Interviewer: The target is a tetratricopeptide repeat protein 7 N-terminal domain-containing protein from Rotaria: MATGTPTTNSHSGKHRLDPEIEKYRLELNWAKILDKLKSVKVSEYVKFLEGEAQLEYYLQQYPLTDYRHIEQSRNDLIRVENLLKSGGSIRSFEGQCLLAKLYYAQSRYDECLTYVNLAISSIPNDINQQSNRSSLLLAEIYALNGLLLEKKMKIYLK

The starting design is an 87-residue minibinder: ETEEEKGLSDEELVELYEKQIQEAAKKALPFLWDQFYRSSKVLKVQRKILGDLEIVADIMKKYGVEGYEEFKASHDELLRRVEEALA

Co-folded model of the target and the binder:
Amino acid sequence: MATGTPTTNSHSGKHRLDPEIEKYRLELNWAKILDKLKSVKVSEYVKFLEGEAQLEYYLQQYPLTDYRHIEQSRNDLIRVENLLKSGGSIRSFEGQCLLAKLYYAQSRYDECLTYVNLAISSIPNDINQQSNRSSLLLAEIYALNGLLLEKKMKIYLK
Amino acid sequence: ETEEEKGLSDEELVELYEKQIQEAAKKALPFLWDQFYRSSKVLKVQRKILGDLEIVADIMKKYGVEGYEEFKASHDELLRRVEEALA
Repeated sequence: MATGTPTTNSHSGKHRLDPEIEKYRLELNWAKILDKLKSVKVSEYVKFLEGEAQLEYYLQQYPLTDYRHIEQSRNDLIRVENLLKSGGSIRSFEGQCLLAKLYYAQSRYDECLTYVNLAISSIPNDINQQSNRSSLLLAEIYALNGLLLEKKMKIYLK
Repeated sequence: ETEEEKGLSDEELVELYEKQIQEAAKKALPFLWDQFYRSSKVLKVQRKILGDLEIVADIMKKYGVEGYEEFKASHDELLRRVEEALA
């Protein structure tokens, strides 16, 4: 009664999953992650991983600057947003990076900027010291920030 | 709108945003190069990072960031090598 569903930390459980998942994340092999997740029990972290893999798989096919596919992909991207948020992405550095990319892909630039700013304020202390997923996401966030500021400047000038 | 934006003329806002755009590109460079060289075992990852570096290169050119010509030459050569290795 007082002890309901166990509290799951979205990123604290990643050490308990198949080590190949982290390997595939570092290799950007999102299709293999999606295949592996078909047989894994649902959890908050699994929702995060599925959201990440679905987003990045989409972006391998339709780069961030390709607006032609937004309308046909609307429902898929809404599902990705729900997976990422249910996976704790609002509260984590990597999740904030992914939400920023997701919003940029949908031309939702104000929401994108919100998450870019959150991600920059949440950079892990040890991010520079190893090749990992967070370092790549940070690099992409800095590049994305430049693109967003350019769009914001053009709006103000009109 | 941030505290830095309050009370600025249109010209001052453009200068502020252009400075921030330049700084965003300068912040991205060391992380992207570090990740590129650390990813030498996975050409697909290196190719992705070169795409991100291309975004940075376009910003550097457009907003006059120092070092663009040297950066662009390095990027173009590495892209050629990675695409050749992937073929």

Where do they meet?

Designer: At a mostly helical site. The binder's first helix lies along target residues including Ala139, Tyr142, Leu149 and Met153, while its second reaches the target's Leu28, Leu136, Glu140 and Glu150. These structures, and every effect on binding we discuss, are a prediction model's plausible guesses rather than measurements.

Interviewer: Each variant is compared with the template, the best design so far. What does K48R do in the second helix?

Designer: It is predicted to be neutral. Arginine keeps lysine's contact with target Leu28 and its salt bridge to Glu140, though it also sits near the target's positive Lys101. Either basic side chain seems to serve.

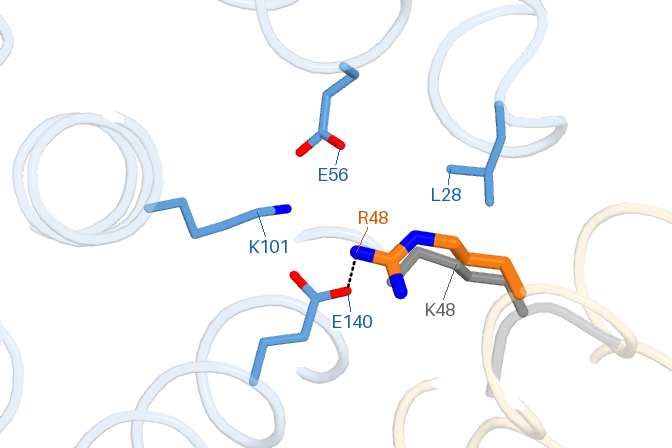
K48R is shown with the old side chain in gray, the new in orange, and target Leu28, Glu56, Lys101 and Glu140 in blue. In every panel, a dashed line is a polar contact in that particular model; the description keeps to bonds found in a majority of the models.

Interviewer: And I21P, in the first helix?

Designer: It comes out far behind in the prediction. The binder's Ile21 rests against target Leu149 and Glu150, whereas the variant has no reliable placement. Proline lacks a backbone hydrogen-bond donor and probably disrupts the helix.

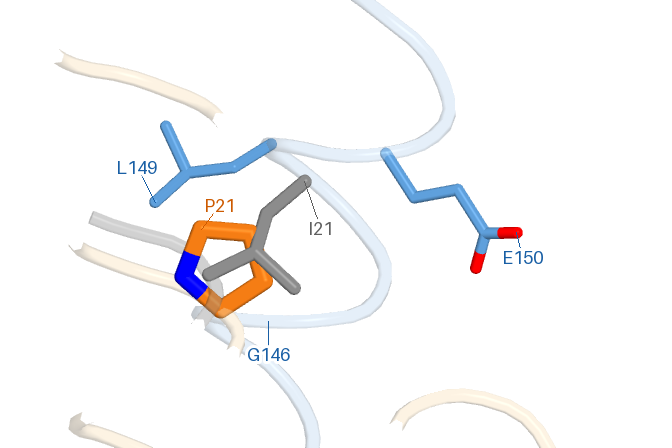
I21P is shown beside target Gly146, Leu149 and Glu150.

Interviewer: What about A28L, further along that helix?

Designer: It is predicted to be deleterious. Leucine touches target Tyr142 as alanine does, but the binder's Phe31 loses that ring and its Val45 loses target Glu27. Although binder Lys48 gains target Leu136, the extra bulk may unsettle the fit.

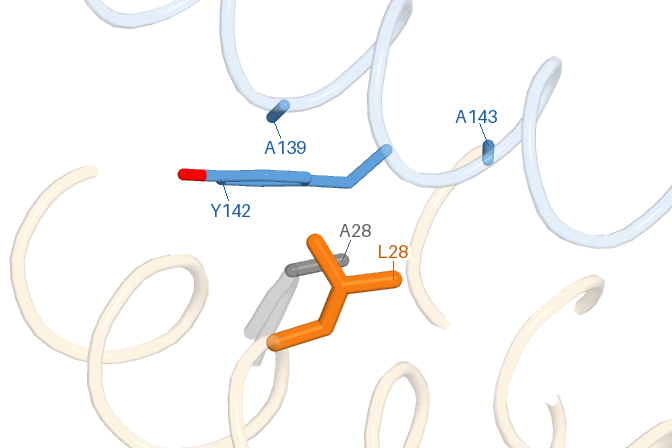
A28L appears with target Ala139, Tyr142 and Ala143.

Interviewer: R38S, at the end of the first helix?

Designer: The prediction is essentially unchanged. Arginine only grazes target Asn128, and serine only grazes target Asn132, so there seems little to lose.

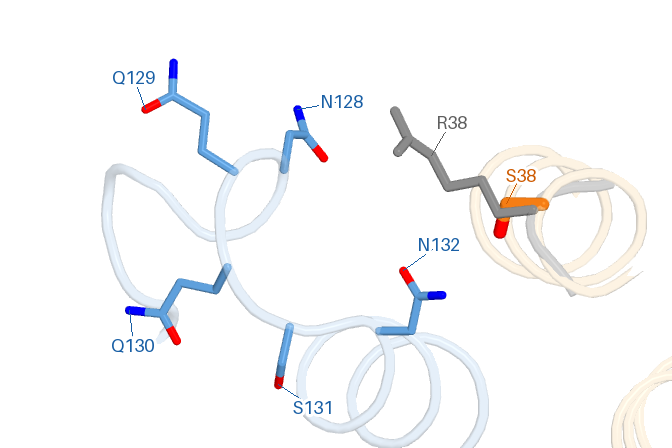
R38S is shown with target residues Asn128 through Asn132.

Interviewer: How does V14N/Y17M fare, early in that helix?

Designer: The pair is predicted to be strongly deleterious. In the template, Val14 meets target Leu157, and Tyr17 lies against target Lys152 and Met153. The variant yields no convincing complex, perhaps through lost hydrophobic packing, but neither mutation can be blamed alone.

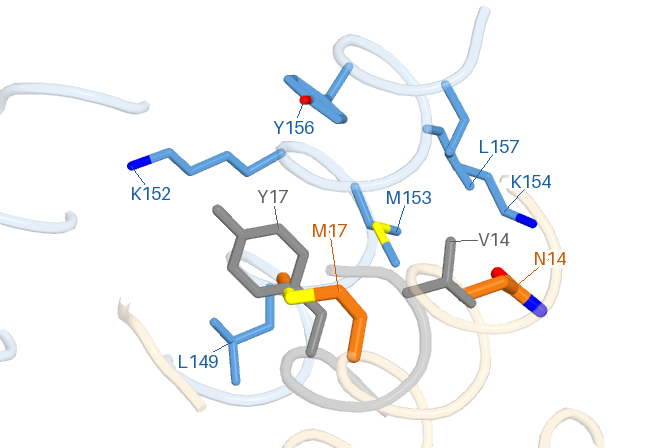
V14N/Y17M appears with target residues including Lys152, Met153 and Leu157.

Interviewer: And F31N, also in the first helix?

Designer: It comes out level in the prediction. Phenylalanine covers target Leu138, Ala139 and Tyr142, while asparagine retains only Ala139. The contacts don't explain why that loss is tolerated.

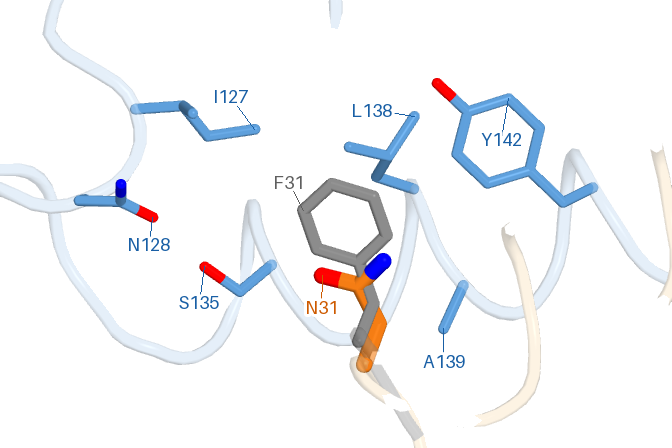
F31N is shown with target residues including Leu138, Ala139 and Tyr142.

Interviewer: What happens with I49W/K62E in the second helix?

Designer: That variant falls behind in the prediction. Tryptophan keeps isoleucine's contact with target Leu136, while glutamate replaces a salt bridge to target Glu150 with a like-charge pairing. Elsewhere, the binder gains packing at target Asn132 but loses some at Ser135, Glu27 and Glu140. Bulk, repulsion or both could be responsible.

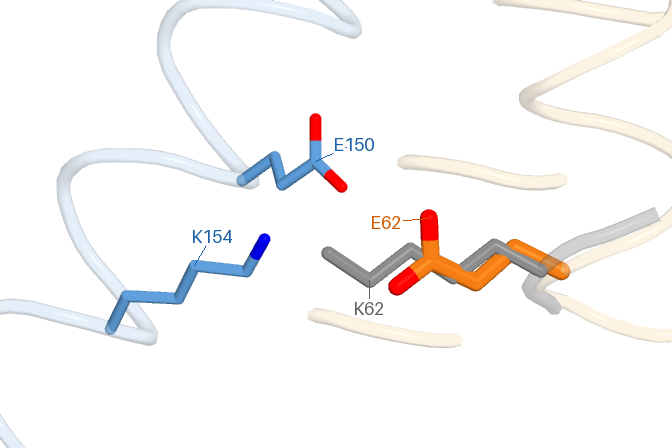
K62E is shown beside target Glu150 and Lys154.

Interviewer: S39L, in the loop between those helices?

Designer: Neutral, according to the prediction. Serine has no consistent partner, whereas leucine nestles against target Asn132 with a backbone hydrogen bond. The binder's Val14 and Ile21 also reach target Met153, so added contacts alone don't guarantee an advantage.

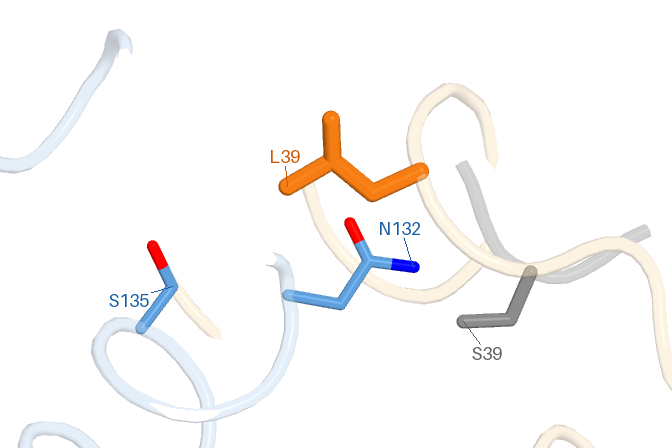
S39L appears with target Asn132 and Ser135, with the old binder overlaid on the new pose.

Interviewer: Back in the first helix, what about R38N?

Designer: It ties with the template in the prediction. Like serine, asparagine trades a glancing contact with target Asn128 for one with Asn132.

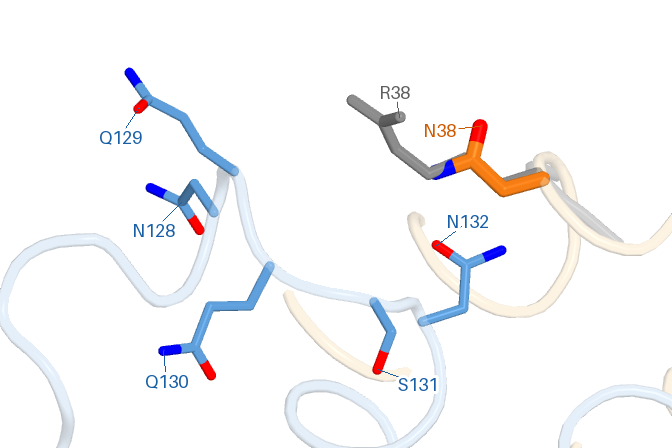
R38N is shown with target residues Asn128 through Asn132.

Interviewer: And A28Q?

Designer: The prediction puts it behind. Glutamine still meets target Tyr142, but the binder's Lys27 loses that ring and its Tyr63 loses packing against target Glu150, despite gains at target Glu140 and Ala143. Polar glutamine and nonpolar leucine both fall short, suggesting that size is the problem.

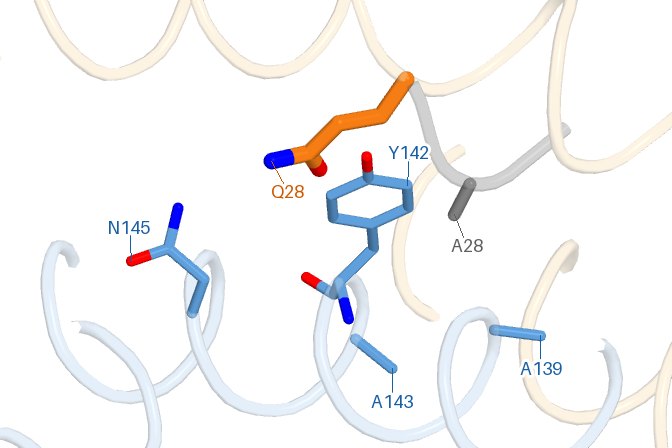
A28Q appears with target Ala139, Tyr142, Ala143 and Asn145.

Interviewer: What does K62G do?

Designer: It is predicted to be neutral. Glycine gives up the salt bridge to target Glu150, but also removes a positive charge near target Lys154. Those effects may offset each other.

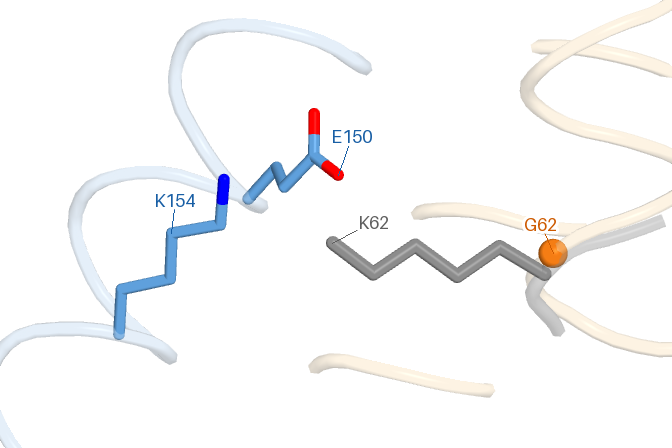
K62G is shown beside target Glu150 and Lys154.

Interviewer: How about Y17R/I21V?

Designer: It lands far behind in the prediction. The template's Tyr17 and Ile21 together cover target Leu149, Glu150, Lys152 and Met153, and the variant cannot be placed with confidence. Adding charge and trimming hydrophobic surface may both hurt, but their effects aren't separated.

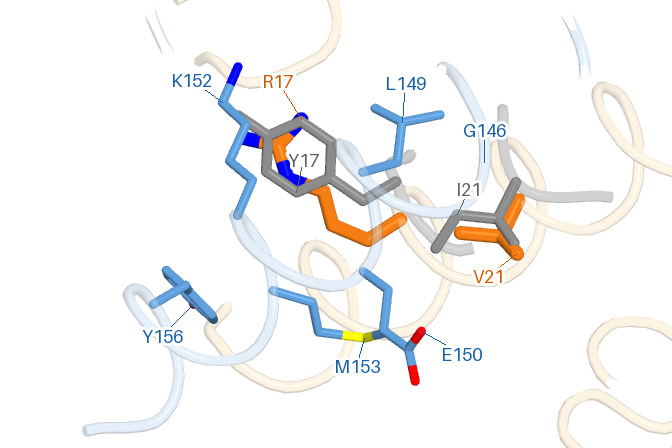
Y17R/I21V appears with target residues including Leu149, Glu150, Lys152 and Met153.

Interviewer: And nearby Q20S?

Designer: No real change is predicted. Both glutamine and serine merely brush target Leu149, which suggests a peripheral position.

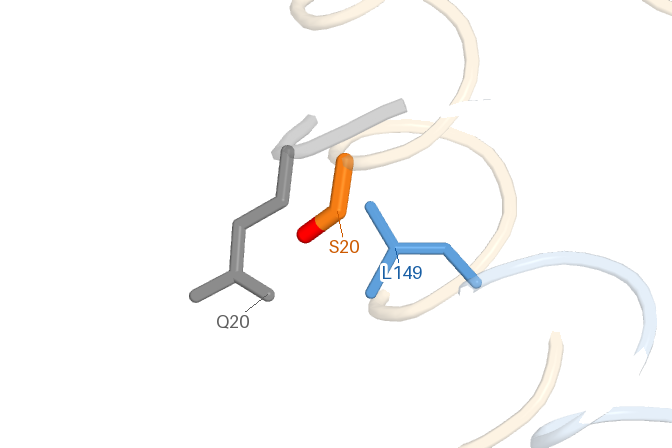
Q20S is shown beside target Leu149.

Interviewer: What about A28K?

Designer: It is predicted to be strongly deleterious. Alanine fits against target Tyr142, but with lysine no dependable binding arrangement emerges. That is consistent with a cramped spot, where burying a charge could add a further cost.

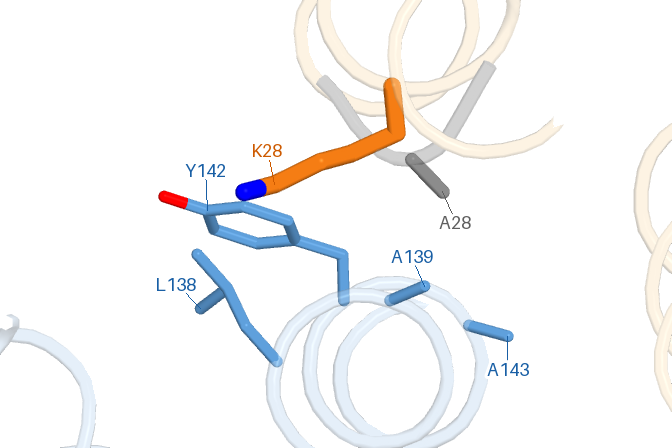
A28K is overlaid on the template's pose, with target Leu138, Ala139, Tyr142 and Ala143.

Interviewer: And Y17D?

Designer: It comes out far behind in the prediction. Tyrosine's packing against target Lys152 and Met153 gives way to an uncertain complex. Changing this position alone is enough, probably because short, charged aspartate cannot replace a broad aromatic surface.

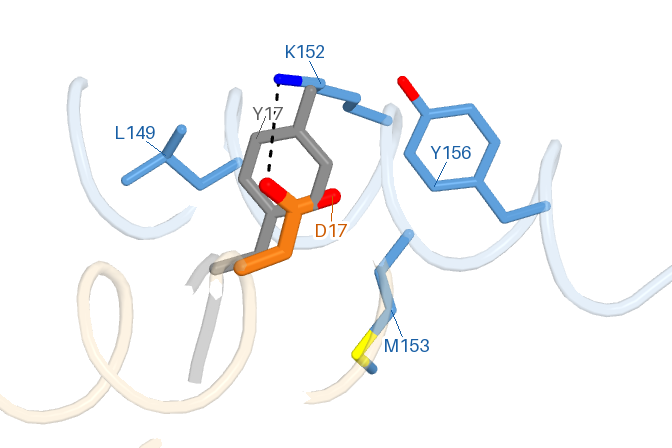
Y17D appears with target Leu149, Lys152, Met153 and Tyr156.

Interviewer: What does E18K/R38E do in the first helix?

Designer: It comes out far ahead in the prediction and becomes the template. Where the binder's Glu18 hardly reaches target Met153, Lys18 packs against it, as Val14 now does too. Binder Glu38 only skims target Asn132, much as arginine skims Asn128. Lysine's long hydrocarbon stem may suit methionine, but neither charge reversal is isolated, so the credit belongs to the pair.

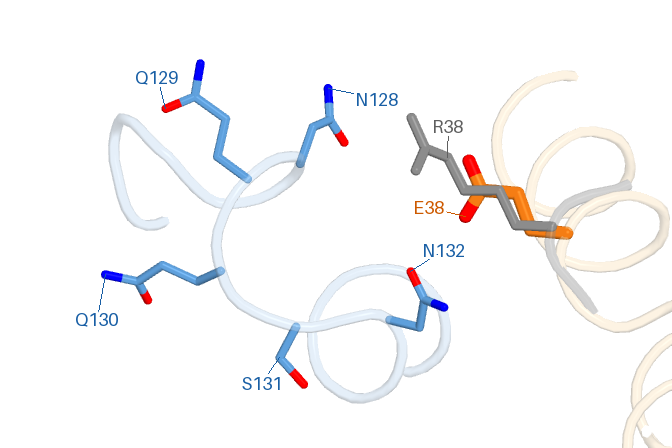
R38E is shown with target residues Asn128 through Asn132.

Interviewer: On that template, how does F31I fare?

Designer: It is predicted to be beneficial and is carried forward. Isoleucine keeps phenylalanine's contacts with target Leu138, Ala139 and Tyr142 and adds Ser135. A compact, branched hydrophobic group may fit this surface better than either the ring or polar asparagine.

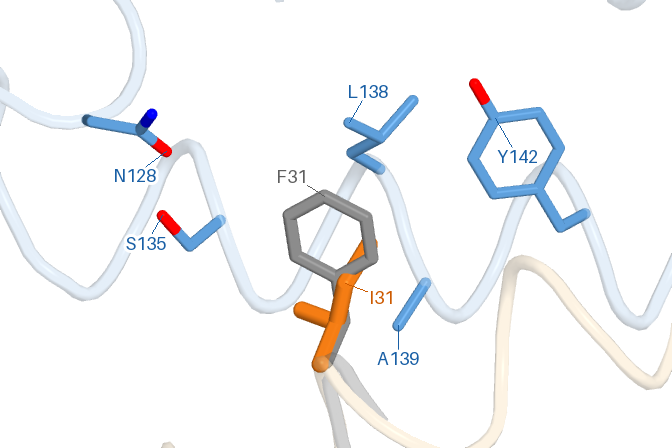
F31I appears with target residues including Ser135, Leu138, Ala139 and Tyr142.

Interviewer: And E1M, at the binder's N-terminus?

Designer: It moves ahead in the prediction and is kept. Glutamate has no lasting contact, and methionine only brushes target Tyr156. Farther away, binder Gln35 gains a hydrogen bond to target Asn132 and, along with binder Val42, reaches target Leu136, while some packing at target Glu27 and Glu150 disappears. The local contact doesn't readily explain the gain.

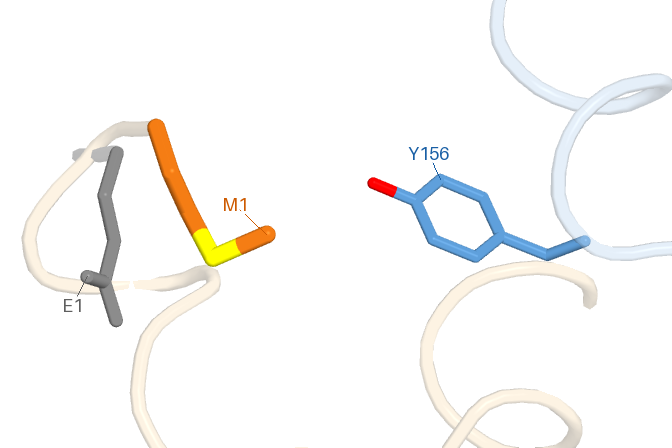
E1M is shown beside target Tyr156.

Interviewer: Which design is best overall?

Designer: The one carrying E1M/E18K/F31I/R38E, which comes out far ahead of the start in the prediction and has a confidently modelled interface: MTEEEKGLSDEELVELYKKQIQEAAKKALPILWDQFYESSKVLKVQRKILGDLEIVADIMKKYGVEGYEEFKASHDELLRRVEEALA

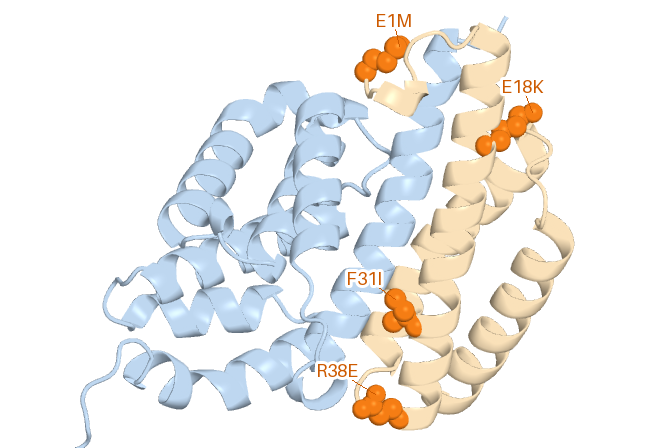
The whole final complex has the target in pale blue and the binder in pale orange, with side chains that differ from the start as orange spheres.

Interviewer: So what does this target want from a binder?

Designer: The predictions favor hydrophobic coverage of the target's Leu149, Met153, Tyr156 and Leu157. The binder supplies it with aromatic Tyr17, aliphatic Val14 and Ile21, and probably the stem of Lys18, which is favored together with Glu38. Opposite target Tyr142, they favor a small alanine at binder position 28 and a branched isoleucine at 31. Methionine is preferred to glutamate at position 1, for unclear reasons.

In the rest of the modelled interface, the binder's Gln35 and Tyr63 hydrogen-bond to target Asn132 and Glu150, its Ile49 covers target Leu136, and a basic residue at 48 pairs with target Glu140. Binder positions 20, 38, 39 and 62 tolerate some change. The predictions argue against proline at 21, larger side chains at 28, giving up the ring at 17, and combining tryptophan at 49 with glutamate at 62.